The target is a leucine-rich repeat domain-containing protein from Bacillota, possibly just one domain of it.

Target sequence: MYEHGGLTELIIPANITAIGEKAFVDQHITNVTLPETLTTLGTYIFMGCPYLSRARVECATVPGFCFVSTPLRSLTLSHNVTKVCAHMINYTPIQEITYEGTLAEWAAVTKESNWDGNSSTAPGNMHKVICLDGYMQYDTETHEWTEVRE

Starting binder: DLLRELLEDRDPEIREGARRLLEETGYTPEELVEAVRLHRRLMEAYNRGDRREARRIIRRIESRFSEEKLRKLGENLPFMGEIYDHVKKYLARQ

Here is the predicted structure of the unmutated complex.
């Protein structure tokens, strides 16, 4: 087996407005930015990318199953994000998401069921959303997100 | 209690899928719980890079569940079809 030792960023050109279902499954990329120009996104876009550890989303939606089964450890959501879809981060080691807005703005983001990577078929470790003025914390016993202002 | 978690999951797709498997496809509660637990263990091994353990779990899944039962599982529960097929292909590439 050849060990991966370098960075391989996927560059999505600014004129691209759509990415289809499973478009980059199993790609050997290490990081990606979904640019704000994307308006039509399929599911499972980066499923199984074995080295994808870092992602940034600048478009309005993080689509369903987007990063499933990747070694994702860093996810940054710009203030443009208004929706996070179901199962977007399941089977990843991610523990925290960074949102580049306030807690009030995060509260307005639409969240589909199991957006946070926790489900009975695919449990996860994600328990914190870091915002500009504090963070959200997940309680595994109540299954509730609570606000902590800083 | 995984069976309870499946039937009471926050995601209606998981709840409805579990119900259909028990009521319409001949899965017993014990078979459903075993299938989901084996899949969870498979994905844990896969995500940590433990290829030998992942292959072992795939063999166990295939010895315990017919192709038809595995197809019905994947049709009714998120992750049980698409992710399983992906992991099998990944492990075969080596």
């Amino acid at each position: 087996m050849y060990e991966h030792g370098g960075l391989t960023e996927l560059i999505i050109p600014a004129n691209i407005t759509a990415i289809g279902e499973k478009a980059f499954v199993d790609q050997h990329i290490t990081n990606v930015t979904l640019p704000e120009t994307l308006t039509t996104l399929g599911t499972y876009i980066f499923m199984g990318c074995p080295y994808l550890s870092r992602a940034r989303v600048e478009c309005a939606t993080v689509p369903g199953f987007c990063f499933v089964s990747t070694p994702l450890r860093s996810l940054t959501l710009s203030h443009n994000v208004t929706k996070v879809c179901a199962h977007m981060i399941n089977y990843t080691p991610i523990q925290e998401i960074t949102y580049e807005g306030t807690l009030a703005e995060w509260a307005a983001v639409t969240k589909e069921s199991n957006w946070d990577g926790n489900s009975s078929t695919a449990p996860g470790n994600m328990h914190k959303v870091i915002c500009l003025d504090g963070y959200m914390q997940y309680d595994t016993e109540t299954h509730e997100w609570t606000e902590v202002r800083e | 209690d995984l069976l309870r978690e499946l039937l009471e999951d926050r995601d209606p797709e998981i709840r409805e899928g579990a119900r259909r498997l028990l009521e319409e496809t001949g899965y017993t509660p014990e078979e459903l719980v075993e299938a989901v637990r084996l899949h969870r263990r498979l994905m844990e091994a896969y995500n940590r890079g433990d290829r030998r353990e992942a292959r072992r779990i795939i063999r166990r899944i295939e010895s315990r569940f017919s192709e038809e039962k595995l197809r019905k599982l994947g049709e009714n529960l998120p992750f049980m079809g698409e992710i399983y097929d992906h992991v099998k292909k990944y492990l075969a590439r080596q």

All structures here are modeled, and every effect on binding is a computed estimate that no experiment has tested.

What do I14F and F79M do to the starting design? They make it a poorer predicted binder. In the binder's second helix, the larger F14 keeps isoleucine's contact with target T121 and adds H87, S119 and A122. In the sixth helix, M79 still lies against target F65, V68, N90 and Y91 but gives up H87 and A122. The new ring may be an imperfect substitute for the old one.

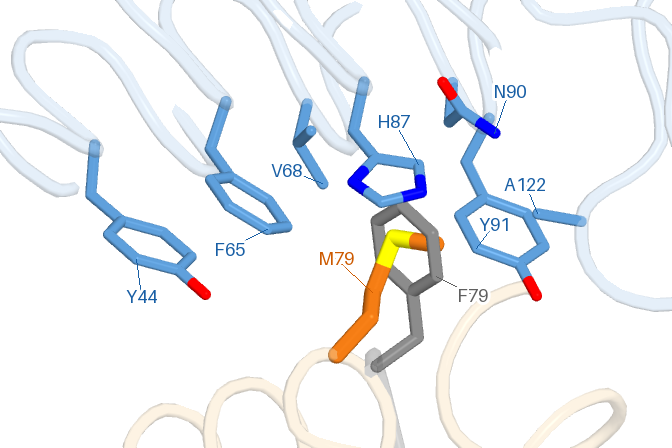
F79M, with the old side chain gray, the new one orange, and target residues including F65, H87 and Y91 blue. Throughout, dashed lines are the polar contacts of just the one model drawn; some don't hold up in repeat predictions, and the text doesn't count them.

How about R10Q with R40L? This mutant is a poorer predicted binder than the incumbent, still the starting design. R10, in a binder loop, forms a salt bridge with target D116 and hydrogen bonds to N114 and the N118 backbone. The shorter, neutral glutamine only grazes S113 and N118. In the third helix, leucine cannot make R40's hydrogen bond to the target's S120 backbone and rests on Y91 instead. Losing these polar links probably explains the decline.

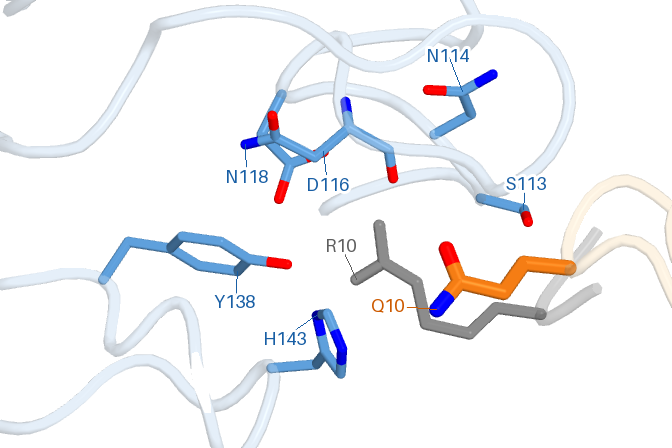
R10Q beside target N114, D116 and N118.

What happens with D9S and H39F? The result is a far poorer predicted binder, with no reliable docking position. The binder's loop residue D9 normally hydrogen-bonds to both the side chain and backbone of target S120, while H39, in the third helix, only brushes Y91. Shortening D9 is the likelier cause, though the changes are not separated.

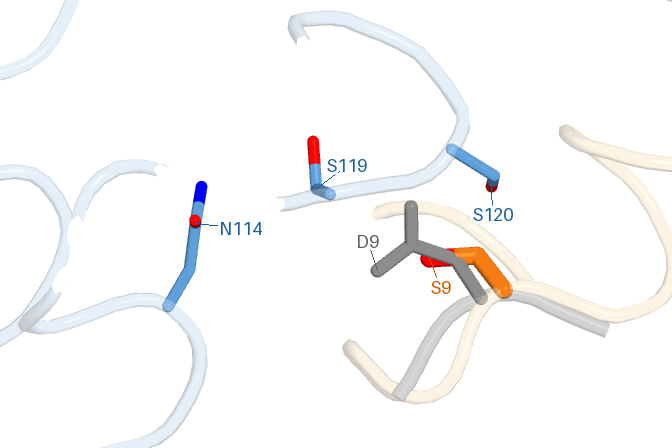
D9S near target N114, S119 and S120.

Where do E82V and H86N, both in the sixth helix, lead? To a poorer predicted binder. E82 lies on target Y44 and pairs with K22, despite the like charge of nearby E21. Valine drops that salt bridge and touches M47 and S69. N86 trades histidine's hydrogen bond to target D26 for contact with G48. Both replacements are shorter and may lack the reach this polar patch requires.

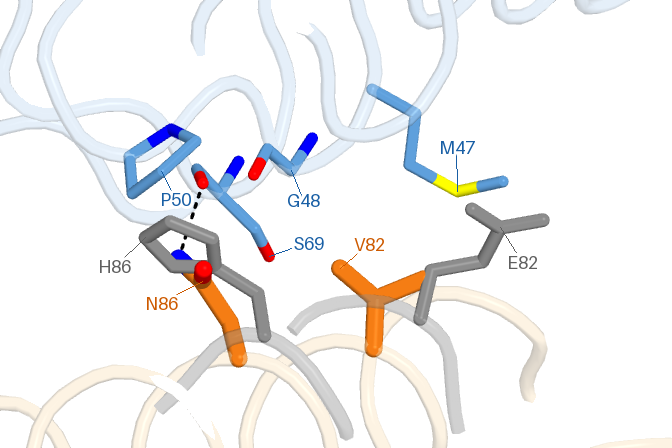
H86N and E82V near target M47, G48 and S69, with the old binder laid onto the new pose.

And if the changes are L6M and R10F? Again the mutant is a poorer predicted binder. Position 6, in the first helix, shifts its contact from target S120 to T121. F10 settles against target H143, but a phenyl ring offers neither the charge nor the hydrogen-bond donors that arginine presents to D116, N114 and N118.

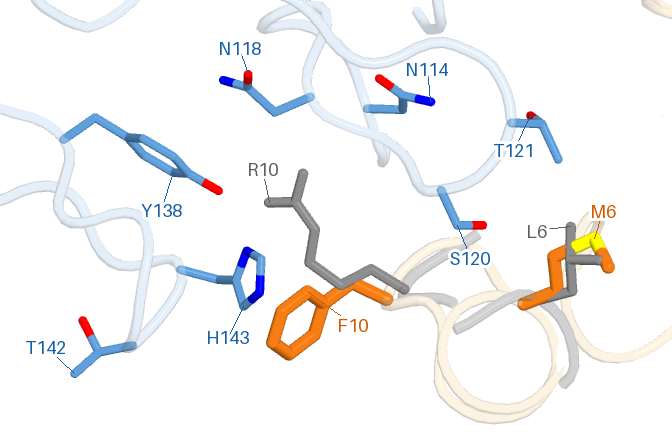
R10F and L6M with target N114, N118, S120, T121 and H143.

What comes of P78K and F79Y? Predicted binding is about unchanged, and the incumbent stays. In the sixth helix, P78 touches target F65, whereas lysine finds no lasting partner. Y79 keeps an aromatic ring against target F65, V68, N90 and Y91, losing H87 and A122. Those lost contacts seem dispensable, unless opposing effects cancel.

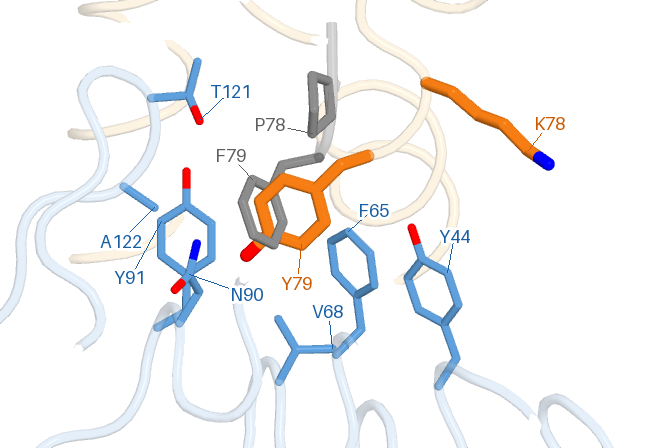
F79Y and P78K near target F65, V68, N90 and Y91.

How does R40H fare alongside E82M? The pair yields a poorer predicted binder. H40 preserves arginine's contacts with the target's S120 backbone and P123, and adds a hydrogen bond to T121. M82 lies on target Y44 and M47 but cannot form a salt bridge with K22. That loss, shared with E82V, is a plausible cause, although binder I83 also slips off target V68 in both mutants.

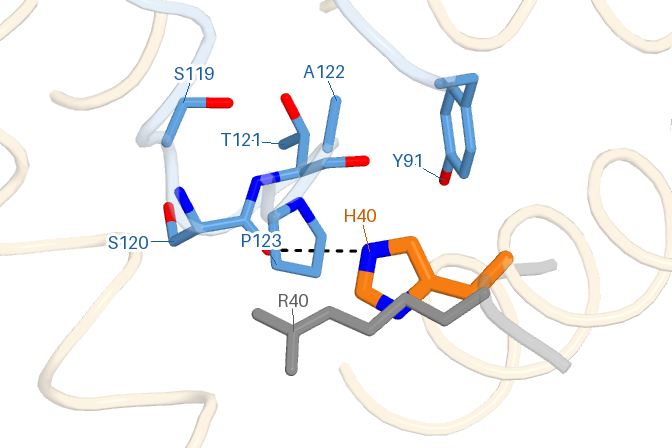
R40H beside target S120, T121 and P123.

What if D9S is paired with F79E? This is a far poorer predicted binder, and the model cannot place it confidently. Besides shortening the binder's link to target S120, it puts a charge where phenylalanine sat among the largely nonpolar F65, V68 and Y91. Either could hurt, but both mutants carrying D9S lose their pose, which casts suspicion on that change.

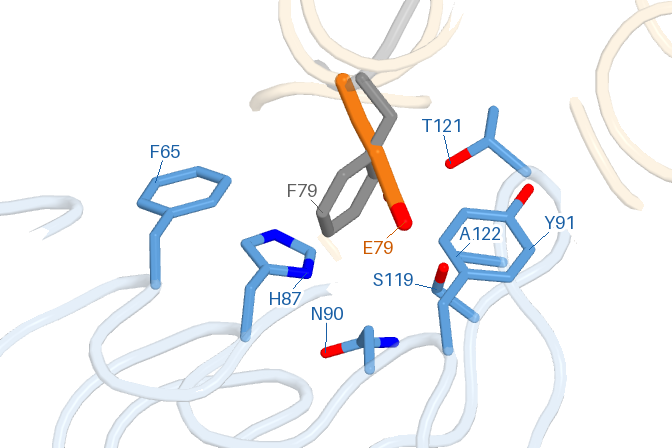
F79E laid onto the earlier design's pose, near target F65, H87 and Y91.

What about L6N with R51I? These give a far poorer predicted binder, also without a dependable pose. L6 rests on target S120, while R51, in the fourth helix, has no consistent target contact. Asparagine is more polar than leucine and less suited to a helix, so it might unsettle the approach to the D9 loop. The contacts alone do not explain so large a drop.

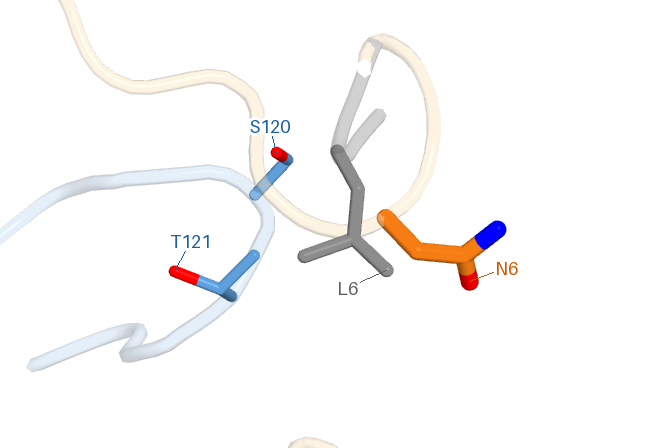
L6N next to target S120 and T121.

How do D11N and I83F turn out? The mutant is a poorer predicted binder. In the binder's loop, N11 keeps aspartate's hydrogen bond to target H87 and its contact with S113, though not its charge. In the sixth helix, F83 retains target M47 but swaps V68 for S69, while binder F79 and H86 lose contacts with H87 and D26, respectively. The bulky ring may be nudging its neighbors aside.

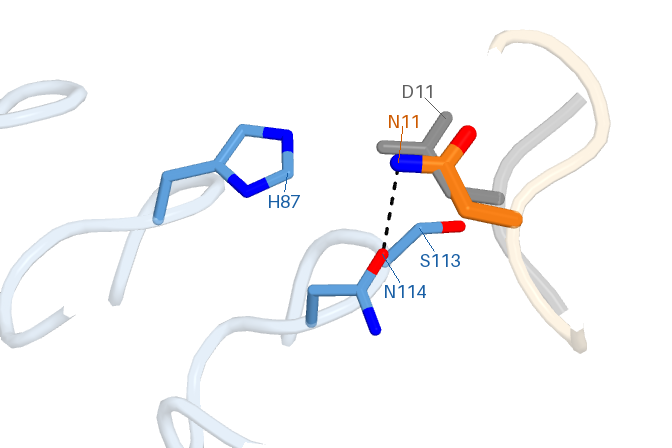
D11N beside target H87, S113 and N114.

What follows from R10Y and H86K? A far poorer predicted binder. Y10 leaves arginine's partners, target N114, D116 and N118, to lie on E112 and S113, hydrogen-bonding to the latter through its backbone. K86 turns histidine's hydrogen bond with target D26 into a salt bridge. That looks favorable in itself, so losing R10 is the more obvious suspect, though the lysine may contribute.

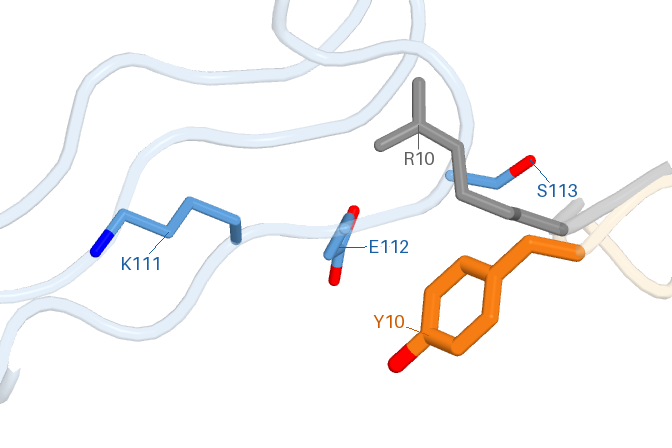
R10Y near target K111, E112 and S113, with the old binder laid onto the new pose.

What is the effect of F79H with Y90F? The mutant is a better predicted binder and becomes the incumbent, carrying both changes forward. H79 gives up most of phenylalanine's packing but stays on target F65 and gains a hydrogen bond to T121. A small polar ring plausibly suits a site bordered by both. Farther along the sixth helix, F90 rests on target D26, where tyrosine had no persistent contact. Either change could be responsible.

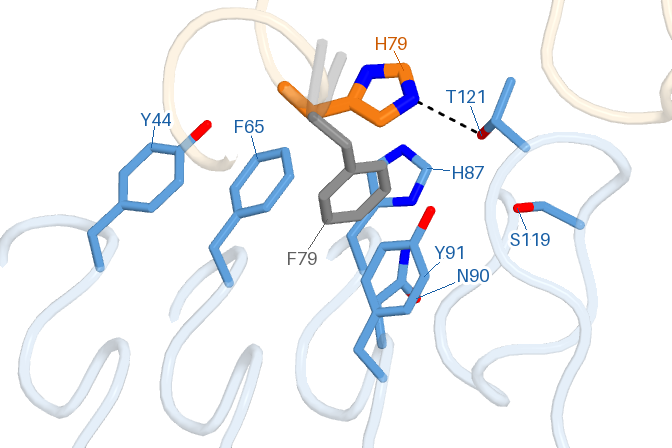
F79H among target F65, H87, Y91 and T121.

How does this incumbent respond to L6I and I83A? It becomes a poorer predicted binder, so neither change is kept. I6 moves from target S120 to T121, and binder L2 and I14 lose their holds on those same residues. I83 now lies on target V68 and Y91, but alanine reaches only Y91. A methyl group may be too small to fill the space.

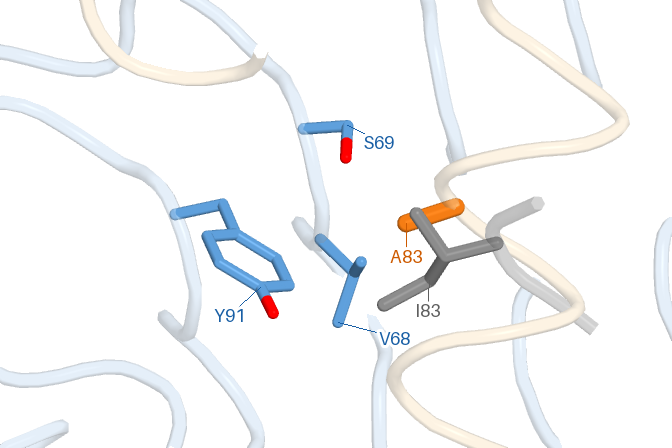
I83A beside target V68, S69 and Y91.

What do L6K and D9L bring? A far poorer predicted binder, with no trustworthy pose. Lysine puts a charge where L6 meets target S120. The side chain of L9 cannot make the hydrogen bonds that D9 forms in the incumbent with target N114 and S120. This fits the earlier losses at both positions without showing which matters more.

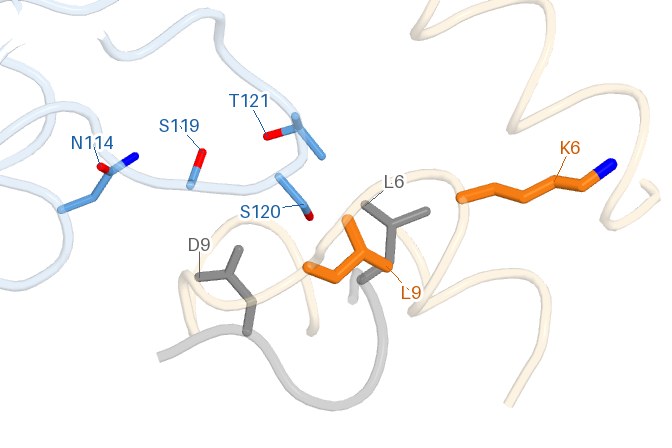
D9L and L6K near target N114, S120 and T121.

What happens with Y46K and I83E? This mutant is a far better predicted binder and takes over as the incumbent. In the third helix, Y46 only skims target D26, G48 and S69, whereas lysine forms a salt bridge with D26 and a hydrogen bond to the G48 backbone. A flexible, positive side chain suits such a pair of acceptors. E83 loses target Y91 but keeps V68, so position 83 apparently needs some length more than a nonpolar tip. The lysine offers the clearer explanation, but it is never tested alone.

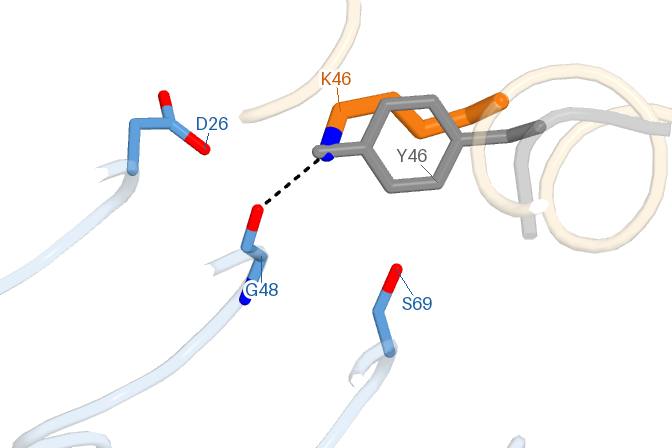
Y46K with target D26, G48 and S69.

The best design overall combines Y46K, F79H, I83E and Y90F. It is a far better predicted binder than the start, with a confidently modeled interface.

Final binder: DLLRELLEDRDPEIREGARRLLEETGYTPEELVEAVRLHRRLMEAKNRGDRREARRIIRRIESRFSEEKLRKLGENLPHMGEEYDHVKKFLARQ

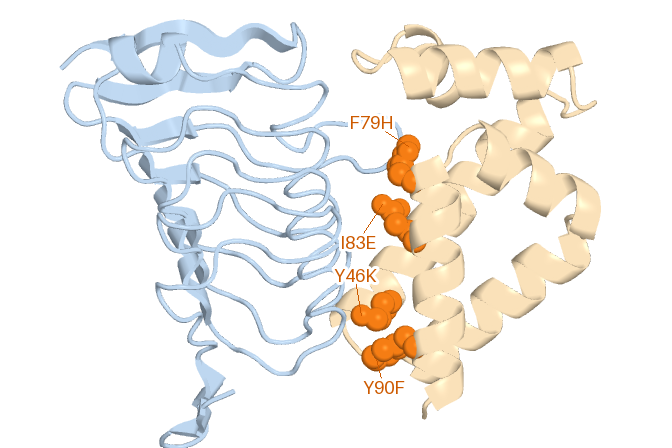
The final complex, with the target pale blue, the binder pale orange, and side chains that differ from the start as orange spheres.

Since the changes come in pairs, advice on any one position is an inference. The predictions favor a binder that grips the target loop from S113 to P123 with polar side chains: aspartate at 9 for N114 and S120, arginine at 10 for D116 and N118, and hydrogen-bonding residues at 11 and 40 for H87 and the S120 backbone. Leucine at 6 supports that grip.

Around target D26, they favor lysine at 46, histidine at 86 and phenylalanine at 90, with glutamate at 82 facing target K22. Position 79 does best with a ring that touches F65 and can hydrogen-bond to T121, and position 83 with a medium-sized side chain that reaches V68.

The models argue against replacing D9 or R10, putting polar residues at 6, removing the charge at 82, or making 83 very small or very bulky. Trading a hydrogen bond or salt bridge for nonpolar contact repeatedly accompanies poorer predicted binding to this target.